The target is the large ribosomal subunit protein uL23 from Spirochaetia, possibly a single domain of it, and the binder is a nanobody.

Target sequence: MDYNDVIIRPVLSEKSTELSESAKYVFRVSLKANKHMIKKAVKEIFNVTAERVNVLIVRGKQKRVRHQYGITPAWKKAIVTLKEGEKIDLFENQ

Starting nanobody: QVQLQESGGGLVQPGGSLRLSCAASGTGASLRYAGWYRQAPGKERELVASINSKGQTYYAESVEGRFTISRDNVKNTLYLQMNSLKPEDTAMYYCRDYISGSWGQGTQVTVSS

Modelled complex:
């Protein structure tokens, strides 16, 4: 099983910043990713231990670009809850 | 817009060494969470090494003990020191910034006798 592209990027917003105070971090992940793959990737990339991972699919939205109709691709969101005392520095030095 | 530029690749004999560099520039470039990946022809891209904001490192089993990842926060540059190179290390090597999700264009490493 290939874990190399499991975590695509963090989702950075006012809401996700607020969640980080509760050791919860939001990522866009591969549609093929499951909770176990995400836990492993978080350890390998960020050297932290995920206590819980919740995943959901964010469906595509209708979008019009230059008078053309299209639907944006679906993507997978992961909310990663870290073990007590651990954090990821996603928002520092902005 | 984060821009990543790899350099330092080349042709080397087995047992040789190379040092790869990845210079980060642009708005939001930090390399606080960064890594090196590689992709050999016909294979999937794989994580080689990563470094977190505190300097803690991870290495793939296939390169542990031979490769060393490091970062210069002043120059905003990521490094990969590759020693004891083997033909199976031949691949295009990519730098990644996990915060922006950006990839570099890659630098070729070829190990052949």
């Amino acid at each position: 099983m290939d874990y190399n592209d499991v975590i695509i990027r963090p989702v950075l917003s006012e809401k996700s910043t607020e969640l980080s105070e509760s050791a919860k971090y939001v990522f866009r992940v591969s549609l093929k990713a499951n909770k176990h793959m995400i836990k492993k990737a978080v350890k390998e990339i960020f050297n932290v231990t995920a206590e819980r991972v919740n995943v959901l699919i964010v469906r595509g939205k209708q979008k019009r670009v230059r008078h053309q109709y299209g639907i944006t691709p679906a993507w997978k969101k992961a909310i990663v809850t870290l073990k007590e005392g651990e954090k990821i520095d996603l928002f520092e030095n902005q | 817009q984060v821009q990543l530029q790899e350099s330092g690749g080349g042709l080397v004999q087995p047992g040789g060494s190379l040092r790869l560099s990845c210079a980060a520039s642009g708005t939001g470039a930090s390399l606080r969470y960064a890594g090196w990946y590689r992709q050999a022809p016909g294979k999937e891209r794989e994580l080689v090494a990563s470094i977190n904001s505190k300097g803690q490192t991870y290495y793939a089993e296939s390169v542990e003990g031979r490769f060393t990842i490091s970062r210069d926060n002043v120059k905003n540059t990521l490094y990969l020191q590759m020693n004891s190179l083997k033909p199976e290390d031949t691949a295009m090597y990519y730098c990644r910034d996990y915060i922006s999700g950006s990839w570099g264009q890659g630098t070729q490493v070829t190990v052949s006798s």

Residues are numbered sequentially along each chain, not by an antibody scheme. The target's site spans an N-terminal stretch from D2 to L12, a helix ending in E44, I45 and F46 with N47 just beyond, and a loop from I88 to E92. All structures and binding changes here are computed, not measured at the bench. Each round mutates the reference, the best nanobody so far.

What does Y33H do in CDR1? It is predicted to be highly beneficial and becomes the reference. Histidine keeps tyrosine's contact with target F46 and its hydrogen bond to the D89 backbone, but no longer packs against I88 and D89. Binder R32 gains a salt bridge to target D89, and binder N52 settles against target F46, so the smaller ring may let its neighbours fit better.

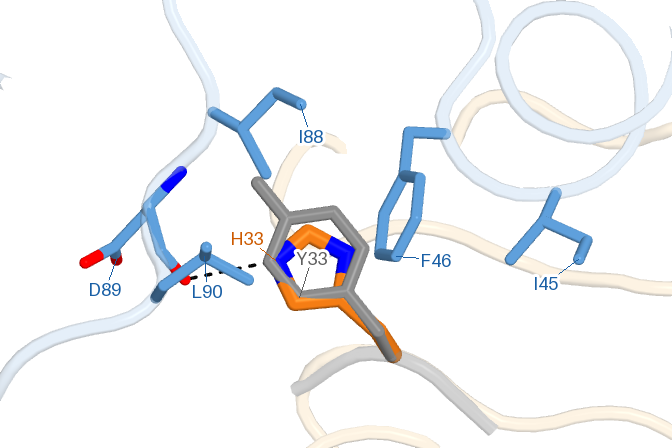
Y33H beside target F46, I88 and D89, with the old side chain gray, the new one orange and the target blue. Only one of the repeated predictions is pictured each time, with dashes for its possible hydrogen bonds; the discussion ignores those that don't recur across predictions.

How does Y58F/Y98I, spanning CDR2 and CDR3, fare? Predicted affinity rises, and both mutations join the reference. Phenylalanine gives up a hydrogen bond to target E44 but still rests against it, while isoleucine takes over the contacts with the nonpolar target I45 and F46. In the framework, W103 reaches target D5 and Y37 leaves target N4. Neither hydroxyl seems essential, though the credit cannot be divided.

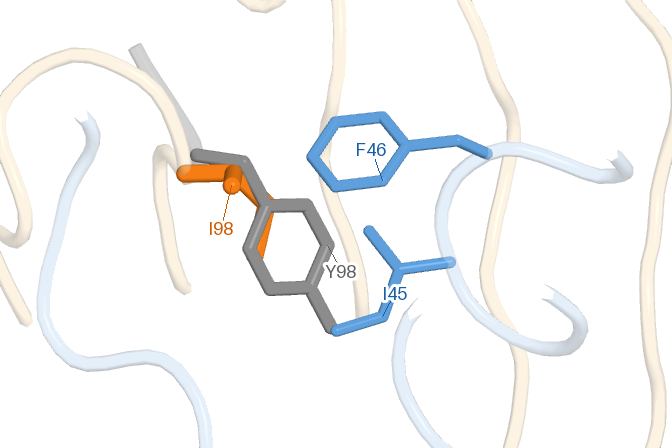
Y98I with target I45 and F46.

Now consider N52Q/S53D in CDR2: which way does it go? The pair is predicted to be very harmful, leaving no reliable bound pose. In the reference, N52 lies against target F46 and hydrogen-bonds to its backbone, and S53 grazes target D89. Glutamine may be too long for that bond, or aspartate may repel D89.

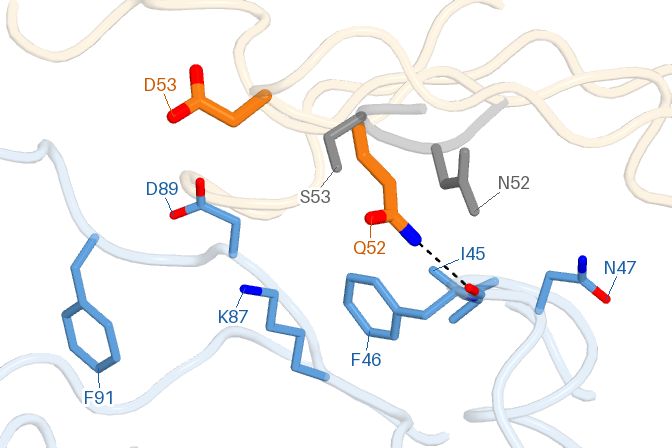
N52Q/S53D near target F46, N47 and D89.

What about R32Q/R96H, in CDR1 and CDR3? Predicted affinity falls steeply, and the binder cannot be placed with confidence. R32 had bonded to the target's L90 backbone and leaned on E92, while R96 bonded to the backbone of target I7 and I8. Both replacements are shorter and largely uncharged, so lost reach or charge could be responsible.

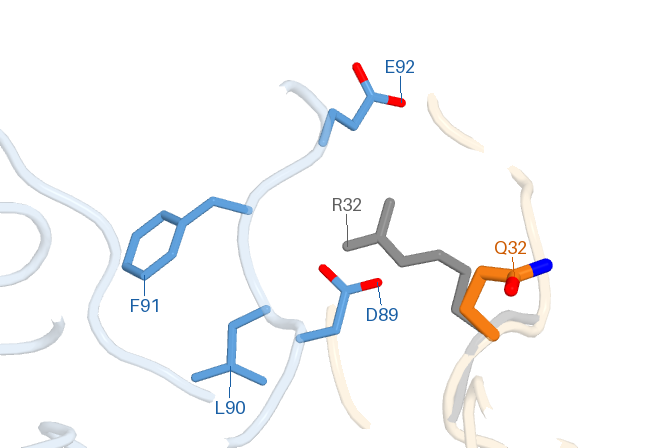
R32Q laid onto the earlier pose, beside target L90 and E92.

What happens when H33Y restores the starting tyrosine? The reversal is predicted to be strongly deleterious. The ring still touches target F46, but its bond to the D89 backbone disappears. Binder S50 and N52 also lose their bonds to the backbone of target E44 and F46, and binder K54 approaches the like-charged target K87. The larger ring appears to displace CDR2.

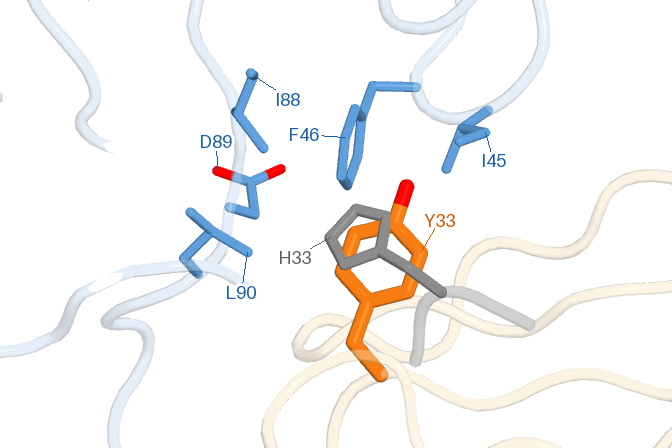
H33Y with target F46 and D89.

Within CDR3, what is the effect of I98Y/I99L? It is predicted to be harmful. Tyrosine covers target I45 but misses F46, whereas isoleucine met both. Leucine packs against target L90, which I99 only brushed, yet the pair still loses ground, perhaps through the missing F46 contact.

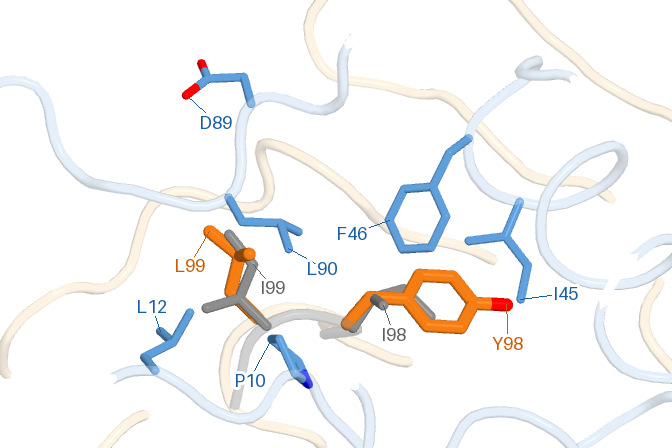
I98Y/I99L near target I45, F46 and L90.

How does the interface respond to F58L in CDR2? Predicted affinity drops sharply, with no dependable pose. F58 lay against target E44, as tyrosine did before it. Leucine is also hydrophobic, so the broad, flat face of an aromatic ring is probably what matters.

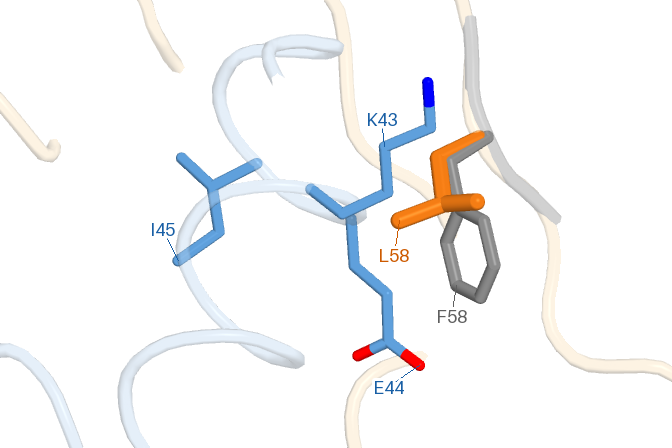
F58L laid onto the earlier pose, next to target E44.

And L31F in CDR1? It is predicted to be very harmful. Neither side chain touches the target consistently, so direct contacts do not explain this. Binder S53 gains a hydrogen bond to target D89, but neighbouring R32 loses its bond to the target's L90 backbone, hinting that the extra bulk reshapes CDR1.

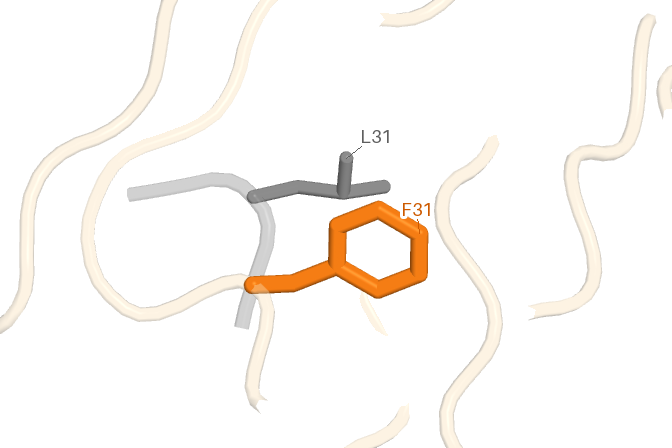
L31F, with no target residue close enough to draw.

Where does S53A/F58L in CDR2 lead? To a large fall in predicted affinity and an uncertain pose. It removes the serine hydroxyl near target D89 and the ring on target E44. Since F58L does similar damage alone, little can be concluded about alanine.

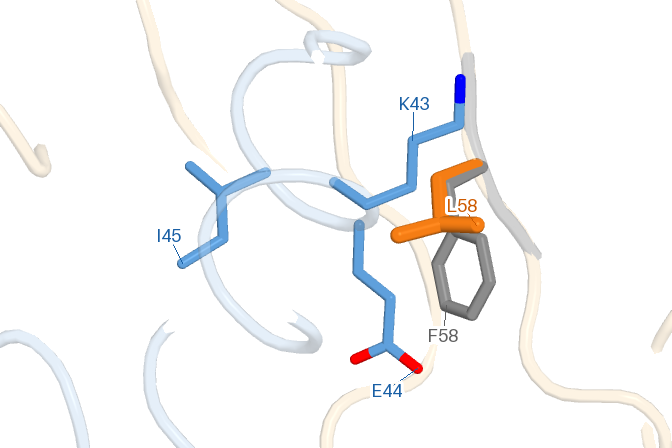
F58L laid onto the earlier pose, with target K43, E44 and I45.

What follows from S53N by itself? This mutation is predicted to be deleterious. Asparagine forms a hydrogen bond to target D89, which serine scarcely reached, but binder N52 stops packing against target F46. The new bond may come at the expense of the loop's fit.

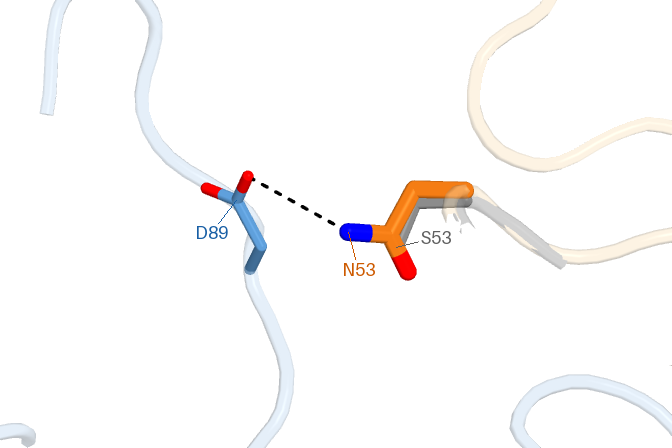
S53N beside target D89.

How does S50Y play out in CDR2? Predicted affinity falls a long way, and no convincing pose emerges. S50 hydrogen-bonds to the backbone of target E44, and so close an approach probably leaves no room for a ring.

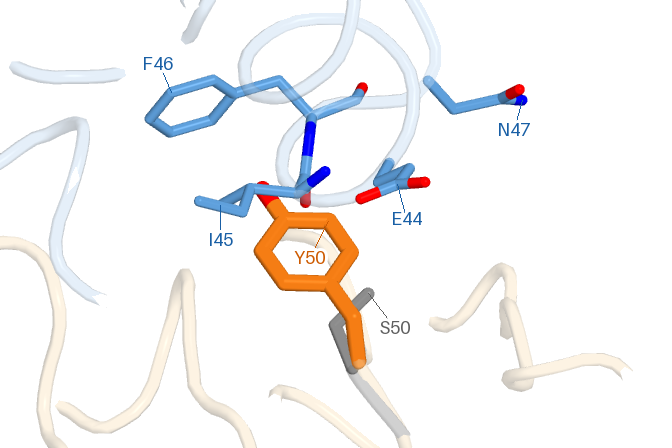
S50Y laid onto the earlier pose, by target E44, I45 and F46.

What does H33Y/I98L do across CDR1 and CDR3? It is predicted to be strongly deleterious, and the placement becomes unreliable. Both original residues touch target F46, with H33 also bonding to the D89 backbone and I98 covering I45. H33Y alone is already costly in the predictions, so leucine's share is unknown.

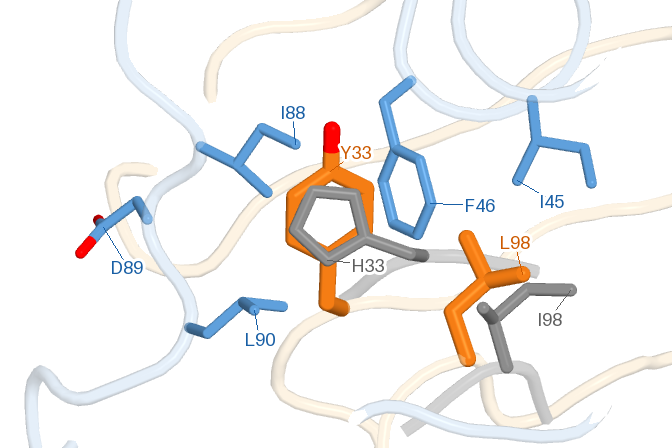
H33Y/I98L near target I45, F46 and D89.

Staying with CDR1, what about H33D? Aspartate is predicted to be very harmful, again without a trustworthy pose. It has no ring to lay against target F46 and would put a negative charge near target D89. Being smaller than tyrosine is evidently not enough.

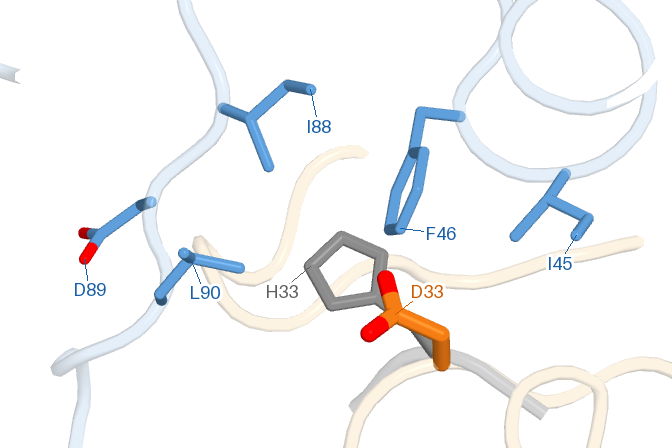
H33D with target F46 and D89.

What comes of R32L/R96K, in CDR1 and CDR3? The pair is predicted to be helpful and becomes the reference. Leucine trades arginine's backbone bond for packing across target L90, F91 and E92. Lysine keeps the bonds to the backbone of target I7 and I8 and adds a salt bridge to D5, while binder S53 now bonds to target D89. Unlike glutamine and histidine earlier, these residues offer a nonpolar surface and a long cationic arm, and either could account for the gain.

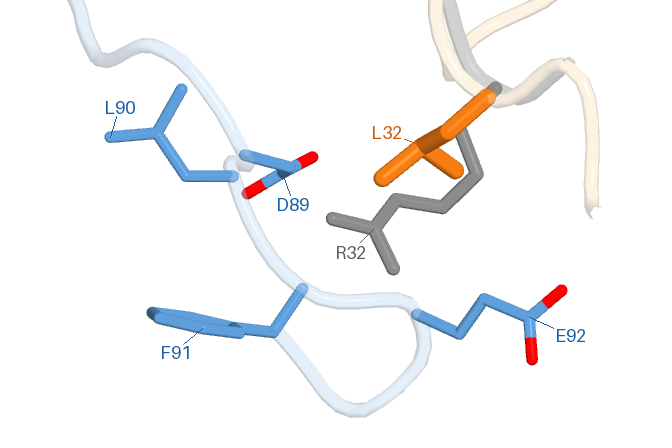
R32L beside target L90, F91 and E92.

How does S30L/L32F in CDR1 compare? Predicted affinity falls heavily, and the pose is no longer well defined. S30 rested on target E92, and L32 fitted along target L90 to E92. Enlarging both may crowd this loop, though neither is tested alone.

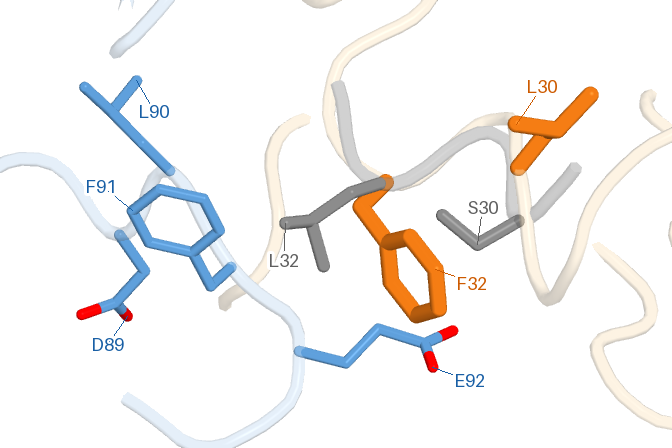
S30L/L32F laid onto the earlier pose, near target L90, F91 and E92.

What is the result of S50D/K96R, in CDR2 and CDR3? It is predicted to be highly deleterious, with no credible pose. Aspartate would face the acidic target E44, whose backbone S50 bonded, and arginine replaces the lysine paired with target D5. Earlier references accommodate R96, which makes aspartate the likelier culprit.

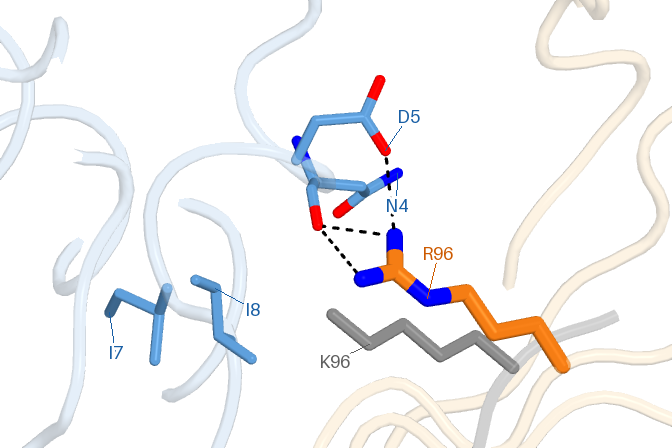
K96R with target D5, I7 and I8.

The best design overall carries R32L/Y33H/Y58F/R96K/Y98I. Its modelled interface is confident, and its predicted affinity is far above that of the start.

Final nanobody: QVQLQESGGGLVQPGGSLRLSCAASGTGASLLHAGWYRQAPGKERELVASINSKGQTFYAESVEGRFTISRDNVKNTLYLQMNSLKPEDTAMYYCKDIISGSWGQGTQVTVSS

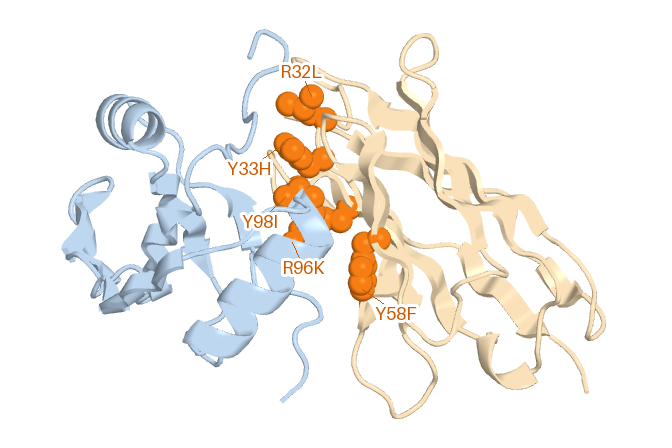
The final complex, with the target pale blue, the binder pale orange and the side chains that differ from the start as orange spheres.

For this target, the predictions favor a close fit around I45 and F46, supplied by a compact histidine ring at binder position 33 and isoleucine at 98. Along the helix end, they favor small polar S50 and N52 bonding to the target's backbone, with an aromatic ring at 58 against target E44. The target's C-terminal loop suits leucine at binder position 32 and serine at 53, while its N-terminal stretch suits a long positive side chain at 96, here lysine. Support for positions 32, 52, 96 and 98 comes only from paired mutations.

The predictions disfavor extra bulk at binder positions 31, 33, 50 and 53, loss of the ring at 58, and acidic residues facing target D89 or, less certainly, E44. A new hydrogen bond is a poor guide if the surrounding packing suffers.